# Mutating a minibinder against a phosphoribulokinase/uridine kinase domain

The target was a phosphoribulokinase/uridine kinase domain-containing protein from the Terrabacteria group.

Target sequence: MESIDGSRAEIVVQLLTRIEALCANSSSRVLIGIAGCPGAGKTTLTKLLLDGIPEAAWVPMDGFHLSDAVLTDRGTLDRKGAPDTFDTEGYFSALQRIKAGREDVYVPSFDRDLEQPIAAGLRVPVEAKVVISEGNYLLLARDEWDRIHQLFDQVWFVDTPPELRISRLVNRHMRYGKPPQFAREWVQEVDEANAALIEEDAQSADLLVPFD

Starting binder sequence: GEAREKERARRERRLRDLEQFMEKRLDVLGVLADLVAREGKQFPADILSNFIVRYNARKAEAADVRRRLRAL

Folding the sequences together gives this model.
């Protein structure tokens, strides 16, 4: 596993250079995974990378959340965000279709105000040379998730100090309407349990990306 | 009414998001500009151009959202 360093801006530029090199060395579509713990900055990094690549497509793993209605019926709403609260087979199937590159693929987006997936919220055009997908569990080597890593040409792990991640998570929950005490408890009980799972397999990434 | 107030709140959130988007990109634009100046042809001008195009699109959208907020 390789690592890079630099300021946030320098890291973005280095990663864009890597994507360009991957594209130059491949006639087929390049699929990049961006993994990391909750609050690490995966989506921010992804959106910065997308800005540097015309016609790149975006596939957030969060779009494959099971809906709150489904989670309620399953009794797992109190663990929303855990590995078993996602439509993992749907994500796998979408990535397979994207990797094949034969047609446009529509994937769900995730609405942060609703905290719900939005069906067919994003399009991966057949002409997109680069597809970037970020998510917590891209490297997770268990159950349904263990087949996801192999679909990517590379997976990069965003490594962020835990205090910074935790602070960002509490603030994010509060921004979207959670009371402060509830936000802190959710981070401690749910988000950090998930972070522990994610960190177990971080070493399988192609690149470690410090990104504050 | 209530519908107009919800629309105002939605547009205000979008404007804040656009402003944060542009702020986060300025540092990257600076690094790209420095690399182009130092390395010339070895650095892909397309990357810098793509950032500029996306930044200007967001700037234009922010201006439009400000206009629509004033109309409410």
């Amino acid at each position: 596993m390789e690592s890079i360093d630099g300021s946030r801006a320098e890291i973005v530029v280095q990663l864009l250079t890597r994507i360009e090199a991957l594209c130059a060395n491949s006639s087929s579509r390049v699929l990049i995974g961006i993994a990391g713990c909750p609050g690490a900055g995966k989506t921010t990094l992804t959106k910065l990378l997308l800005d540097g690549i015309p016609e790149a497509a975006w596939v957030p793993m969060d779009g494959f959340h099971l809906s709150d209605a489904v989670l309620t019926d399953r009794g797992t709403l109190d663990r929303k965000g855990a590995p078993d609260t996602f439509d993992t087979e749907g994500y796998f199937s979408a990535l397979q279709r994207i990797k094949a590159g034969r047609e446009d693929v529509y994937v769900p987006s995730f609405d942060r105000d609703l905290e719900q997936p939005i069906a067919a919220g994003l399009r991966v055009p057949v002409e997109a040379k680069v597809v970037i997908s970020e998510g917590n569990y891209l490297l997770l080597a268990r159950d349904e998730w263990d087949r996801i890593h192999q679909l990517f040409d590379q997976v990069w792990f965003v490594d962020t100090p835990p205090e910074l991640r935790i602070s960002r998570l509490v603030n994010r929950h509060m921004r979207y309407g959670k009371p402060p005490q509830f936000a802190r408890e959710w981070v401690q009980e749910v988000d950090e349990a998930n972070a522990a799972l994610i960190e177990e397999d971080a070493q399988s990434a192609d690149l470690l990306v410090p990104f504050d | 009414g209530e519908a107009r107030e919800k629309e105002r709140a939605r547009r205000e959130r979008r404007l804040r998001d656009l402003e944060q988007f542009m702020e986060k990109r300025l540092d990257v634009l600076g690094v790209l500009a420095d690399l182009v100046a130092r390395e010339g042809k070895q650095f892909p001008a397309d990357i810098l151009s793509n950032f500029i195009v996306r930044y200007n699109a967001r700037k234009a959208e922010a201006a439009d959202v400000r206009r629509r907020l004033r109309a409410l």

All structures and binding outcomes here were predicted by computation, and none was measured in an experiment.

## 1. F to D at position 51

The binder's F51, on helix 2, rested against target L16, D51 and G52. Applied to the starting binder, the mutation to D was predicted to be highly detrimental to binding. No reliable bound arrangement emerged, probably because a short, charged side chain could not replace a ring covering target L16 and would be repelled by target D51. The starting design remained the current lead.

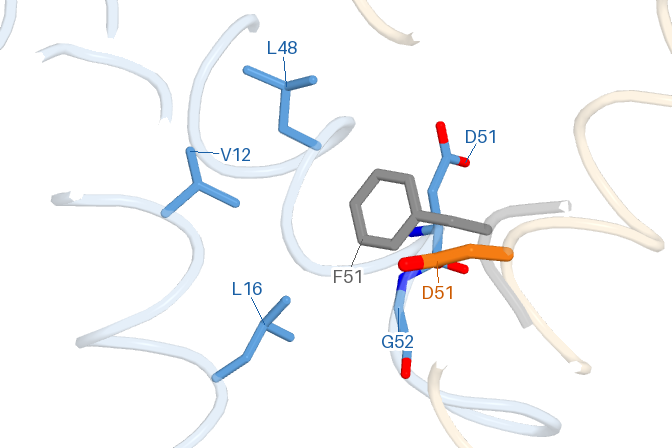
F to D at position 51, overlaid on the earlier design's pose, with the old side chain gray, the new one orange and target V12, L16, L48, D51 and G52 blue. Throughout, dashed lines are the polar contacts of just the one model drawn; the discussion ignores those that don't recur across predictions.

## 2. F to Y at position 21

On helix 1, binder F21 only grazed target D51. Binding was examined for the Y variant, and the prediction was a gain over the current lead. Y21 leaned on target D51 and hydrogen-bonded to it, so the added hydroxyl may have helped in this setting. The mutation was carried forward.

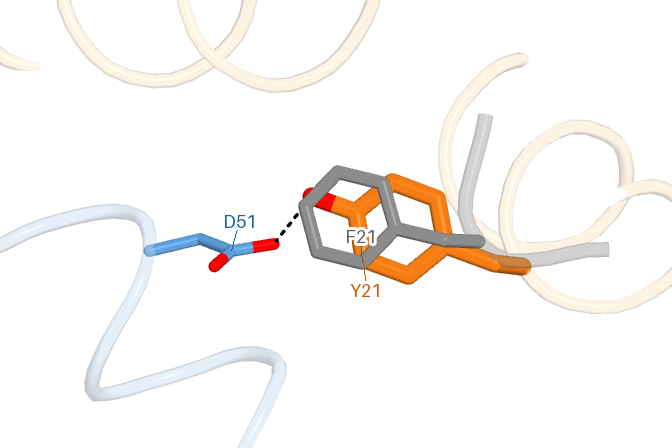
F to Y at position 21, beside target D51.

## 3. V to W at position 31 and F to N at position 51

Binder V31, on helix 1, touched target A9, E10 and V13, while binder F51 now lay against target L16, L48, D51 and G52. With W and N in their places, the binder was predicted to hold the target far more loosely. The complex was too uncertain to read contacts from. The bulky W may have crowded the target helix, and the polar N may have left its leucines uncovered, but the effects could not be separated. Neither mutation was kept.

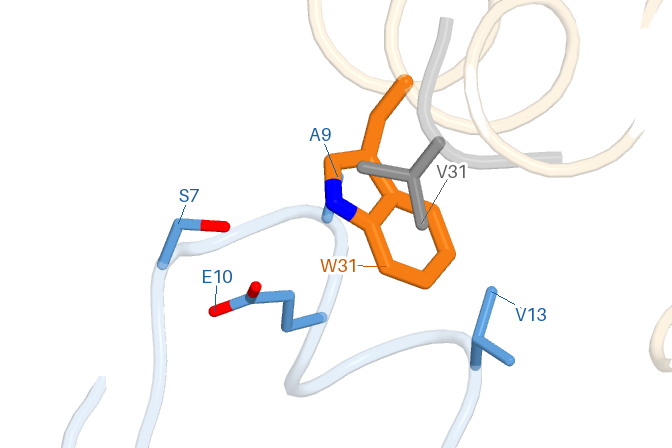
V to W at position 31, with target S7, A9, E10 and V13.

## 4. R to E at position 25 and F to V at position 51

Binder R25, on helix 1, touched target L48 and formed a salt bridge with target D51, both also contacted by binder F51. For the variant with E25 and V51, predicted binding deteriorated sharply, and the binder could not be placed with confidence. Either putting a negative charge near target D51 or shrinking the ring to a small branched side chain could have been responsible. The current lead stood.

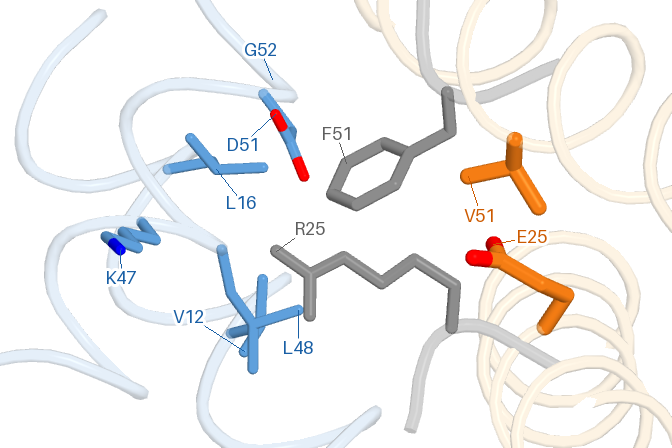
F to V at position 51 and R to E at position 25, with target L16, L48, D51 and G52 among the residues drawn.

## 5. I to F at position 47

Binder I47, on helix 2, sat against target L16. In this binder, the mutation to F was predicted to be detrimental to binding. F47 reached target L16 and G52, and binder P44 met target E20. However, binder F43 left target E20, and binder R10 lost its salt bridge to target D113. Fitting the larger ring into this particular sequence may have disturbed contacts elsewhere. The design was set aside.

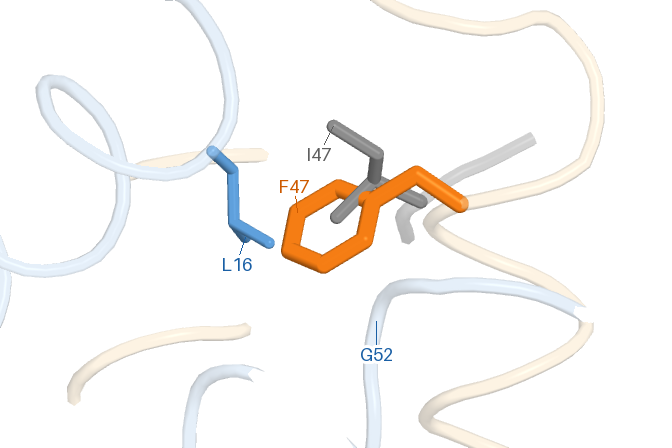
I to F at position 47, with target L16 and G52.

## 6. R to D at position 16 and R to E at position 54

Binder R16, on helix 1, brushed target R175, and binder R54, on helix 2, formed a salt bridge with target D51. When binding was computed with both charges reversed, the result was a gain over the current lead.

Binder D16 formed a salt bridge with target R175, and binder R13 added a backbone hydrogen bond to that residue. Binder E54 still touched target D51, now as a like charge. The attraction at position 16 plausibly outweighed the repulsion at 54, although neither mutation was tested alone. Both were carried forward.

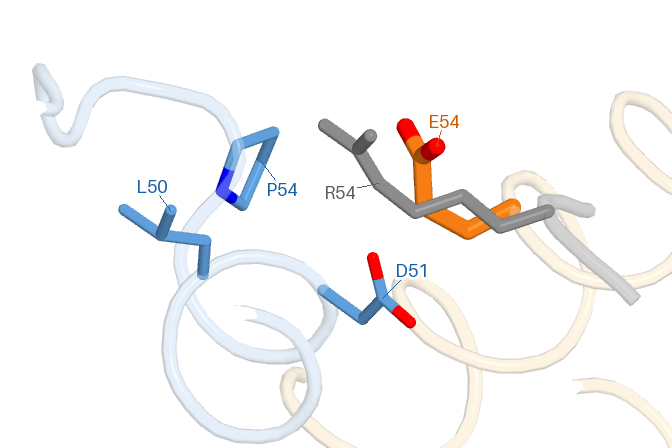
R to E at position 54, with target L50, D51 and P54.

## 7. R to K at position 13, D to M at position 27 and F to P at position 43

On helix 1, binder R13 formed a salt bridge with target D113, hydrogen-bonded with target R175 and lay against both R175 and Y176. Binder D27 skimmed target A9, and binder F43, on helix 2, covered target L16, T17 and E20. With K, M and P at these positions, the binder was expected to bind more loosely.

K13 kept the salt bridge but lost part of the contact with target R175, M27 stayed peripheral, and P43 touched only target E20. The thinner contacts at 13 or 43 could explain the loss, as could proline's tendency to disturb helices. The current lead was unchanged.

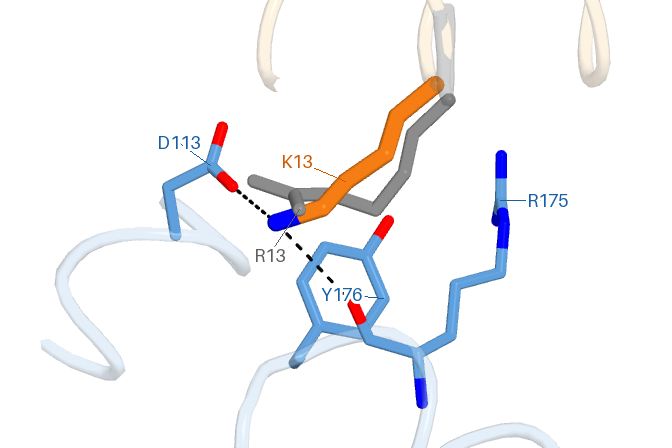
R to K at position 13, with target D113, R175 and Y176.

## 8. R to N at position 10, R to K at position 13 and F to H at position 43

Binder R10, on helix 1, touched target D113, binder R13 engaged target D113, R175 and Y176, and binder F43 covered target L16, T17 and E20. For the variant with N10, K13 and H43, modelled binding deteriorated greatly. No dependable complex was obtained, so contacts could not identify the cause, though both helices may have lost their hold at once. None of the mutations was retained.

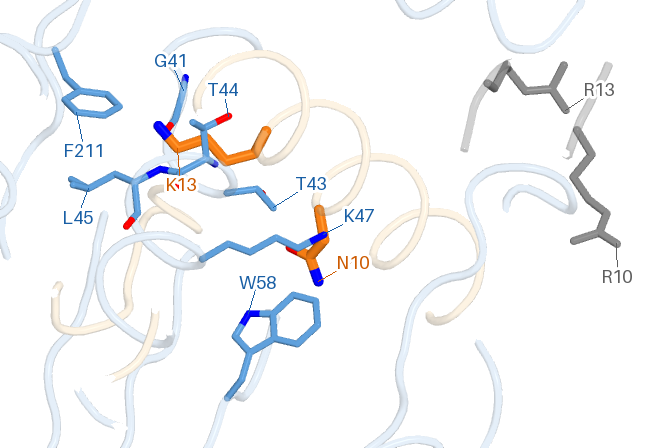
R to K at position 13 and R to N at position 10, overlaid on the earlier design's pose, with target residues including T43, T44, K47 and W58.

## 9. Y to F at position 21

In the current lead, binder Y21 lay against target T44 and K47 and no longer hydrogen-bonded to target D51. Applied to this binder, the return to F was predicted to be beneficial for binding. F21 touched target T44, K47 and L48, and binder K24 also reached L48. With its hydrogen bond gone, the hydroxyl probably offered little, and a plain ring suited the nonpolar surface better. F21 was carried forward, showing that a position's preference can change as the surrounding design changes.

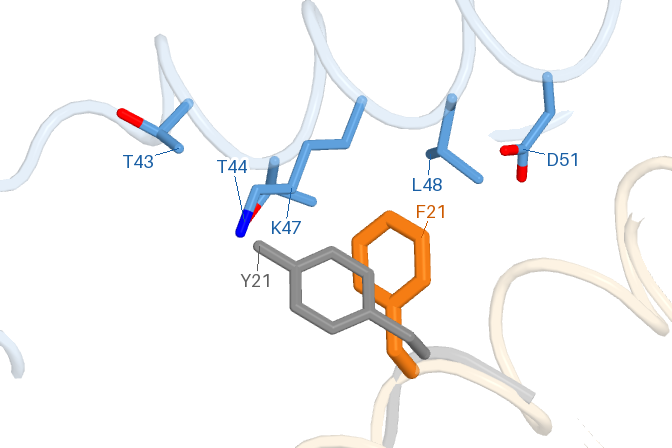
Y to F at position 21, with target T43, T44, K47, L48 and D51.

## 10. I to F at position 47

Binder I47 still touched target L16. Binding was examined for the F variant, now alongside D16, F21 and E54, and the prediction was rough parity with the current lead. F47 contacted target L16 and E20, binder P44 also met E20, and binder R13 gained a hydrogen bond to the backbone of target R175. These added contacts brought no clear advantage, and I47 stayed.

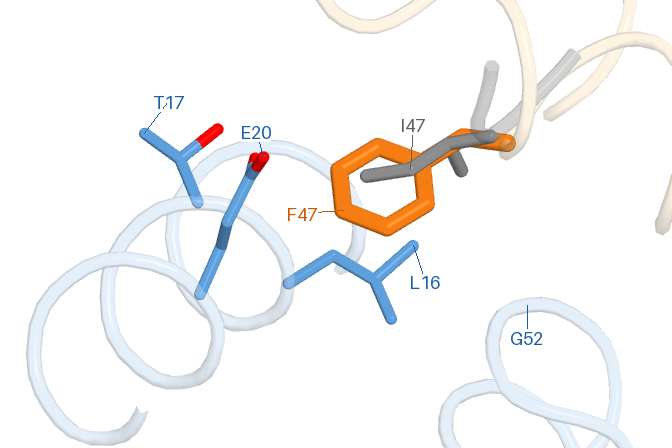
I to F at position 47, with target L16, T17, E20 and G52.

## 11. E to H at position 54

Binder E54 pressed against target D51 despite their shared negative charge. With H there, the binder was predicted to bind much like the current lead. H54 hydrogen-bonded to the backbone of target D51, as did the backbone of binder F51, and binder P44 touched target E20. Removing the like charge made little difference, suggesting that the repulsion had been mild. E54 was retained.

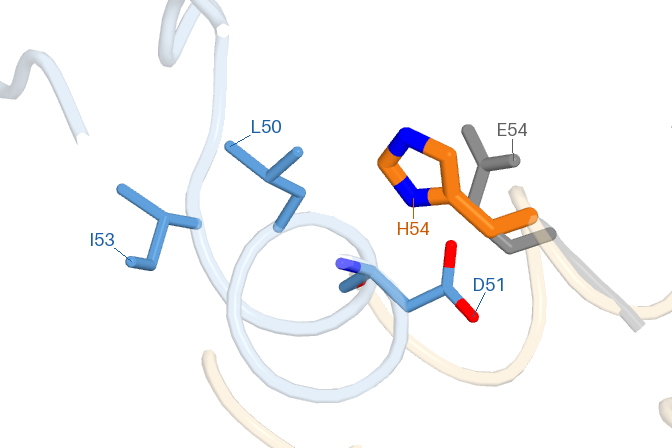
E to H at position 54, with target L50, D51 and I53.

## 12. R to Q at position 25

Binder R25 formed a salt bridge with target D51. For the Q variant, predicted binding improved. Q25 hydrogen-bonded to target D51 while binder R58, on helix 2, took over the salt bridge, although binder F51 lost contact with target L16. A neutral hydrogen-bond donor may have suited the aspartate while leaving room for another positive partner. This design became the current lead.

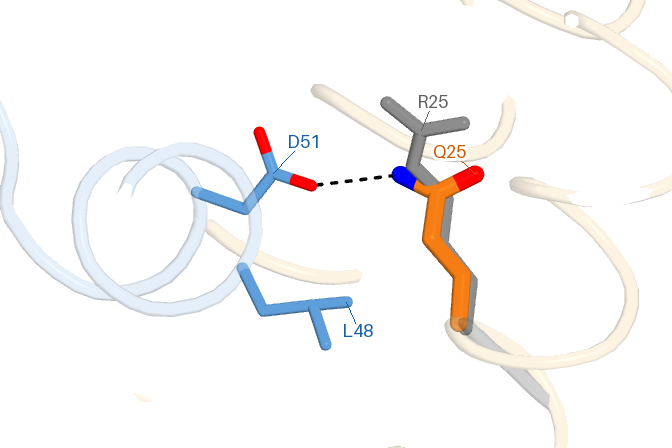
R to Q at position 25, with target L48 and D51.

## 13. I to F at position 47

With Q25 in place, binder I47 continued to rest on target L16. Applied to this binder, the mutation to F was predicted to be severely detrimental to binding. There was no trustworthy bound structure to explain why a previously neutral mutation fared so poorly. The current lead kept I47.

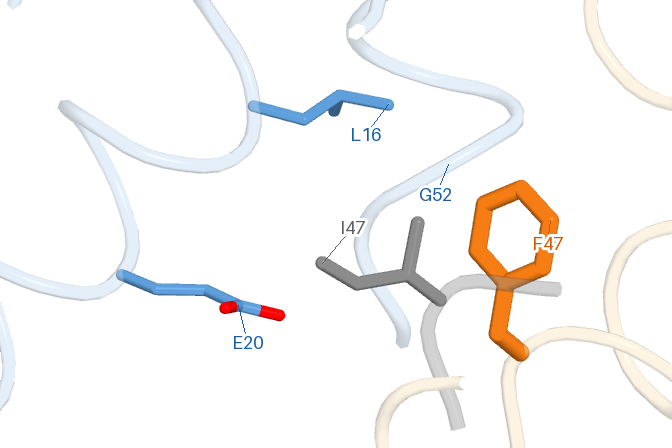
I to F at position 47, with target L16, E20 and G52.

## 14. F to R at position 43

Binder F43 made only glancing contact with target V13 and T17. Binding was computed for the R variant, and the result was a large loss relative to the current lead. The binder found no well-defined position on the target. A charged side chain may have been ill suited to this partly nonpolar surface, even with target E20 nearby. F43 stayed.

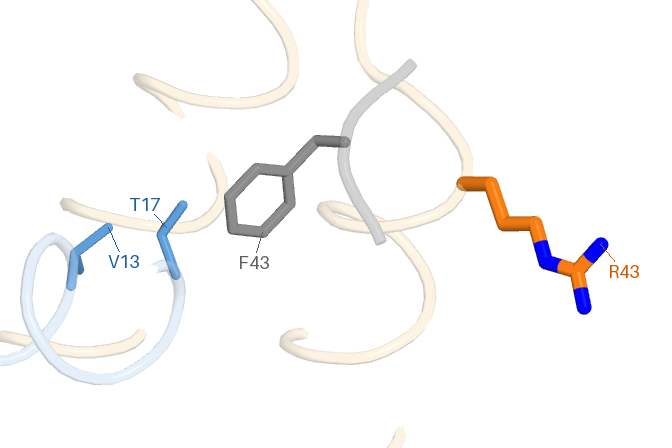
F to R at position 43, overlaid on the earlier design's pose, with target V13 and T17.

## 15. R to L at position 11, P to Y at position 44 and I to F at position 47

Binder R11, on helix 1, had no consistent contact with the target. On helix 2, binder P44 touched target E20 and binder I47 touched target L16. With L, Y and F at these positions, the binder was predicted to bind more tightly.

L11 still had no steady partner, Y44 settled against target V13, and F47 lay on target L16. The rings may have covered this hydrophobic stretch together, or replacing proline may have helped the helix accommodate F47. No single mutation could be given the credit, and all three were carried forward.

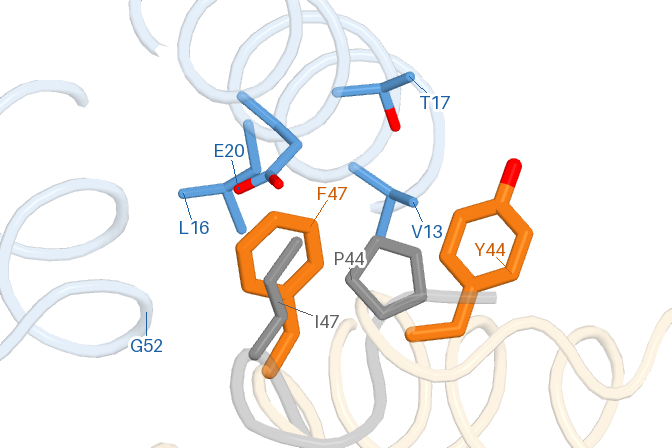
I to F at position 47 and P to Y at position 44, with target V13, L16, T17, E20 and G52.

## 16. F to M at position 43

Binder F43 now rested against target T17 and E20. For the M variant, predicted binding persisted essentially unchanged. M43 kept the same partners, and binder F47 also reached target T17, suggesting that a flexible nonpolar side chain could stand in for the ring. The current lead retained F43.

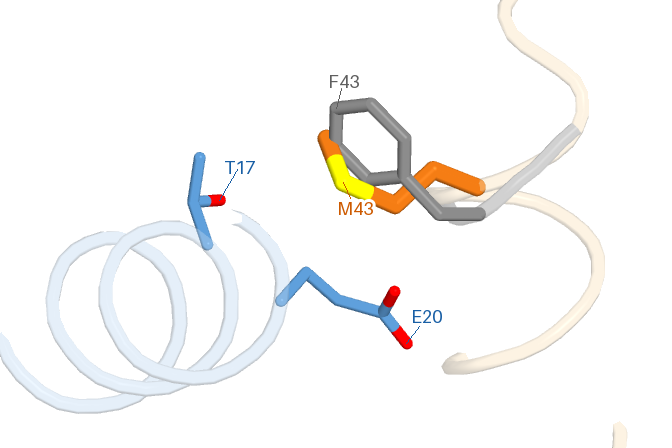
F to M at position 43, with target T17 and E20.

## The final design and what the target favored

Design 15 was the best overall and was predicted to bind far better than the start. It differed from the starting binder by carrying L11, D16, Q25, Y44, F47 and E54.

Final binder sequence: GEAREKERARLERRLDDLEQFMEKQLDVLGVLADLVAREGKQFYADFLSNFIVEYNARKAEAADVRRRLRAL

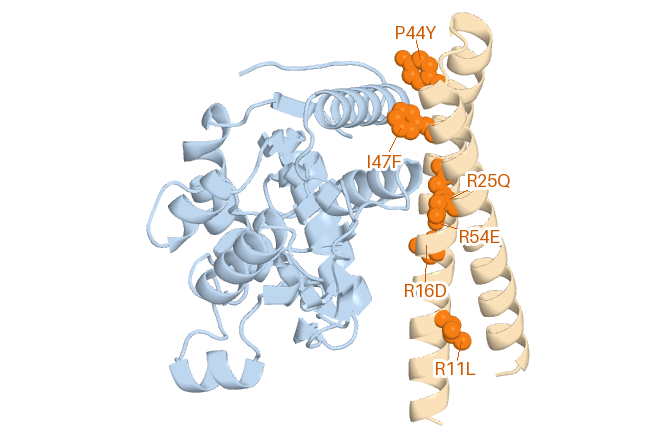
The whole final complex, with the target pale blue, the binder pale orange and the side chains that differ from the start as orange spheres.

The predictions favored a nonpolar core. Binder F51 covered target L16, L48, D51 and G52, with binder F21 nearby on target T44, K47 and L48. Binder V28, V31 and L32 lined the target helix from A9 to V13. Binder position 43 suited a large nonpolar side chain, F or M, while F47 was favored only in the design that also carried Y44 and L11.

Around that core, the predictions favored complementary polar groups. Binder D16 and D17 faced target R175, and binder R13 linked target D113 with R175 and Y176. Target D51 was best served by neutral Q at binder position 25 together with a salt bridge from binder R58, while binder N50 hydrogen-bonded to the backbone of target G52. Binder position 54 accepted E or H.

The predictions argued most directly against D at binder position 51 and R at 43. Other small or polar replacements at those positions, along with N10, K13, E25, M27 and W31, appeared only in losing combinations, so their individual costs remained uncertain. Preferences at binder positions 21 and 47 depended on the rest of the sequence, making them worth retesting whenever it changes.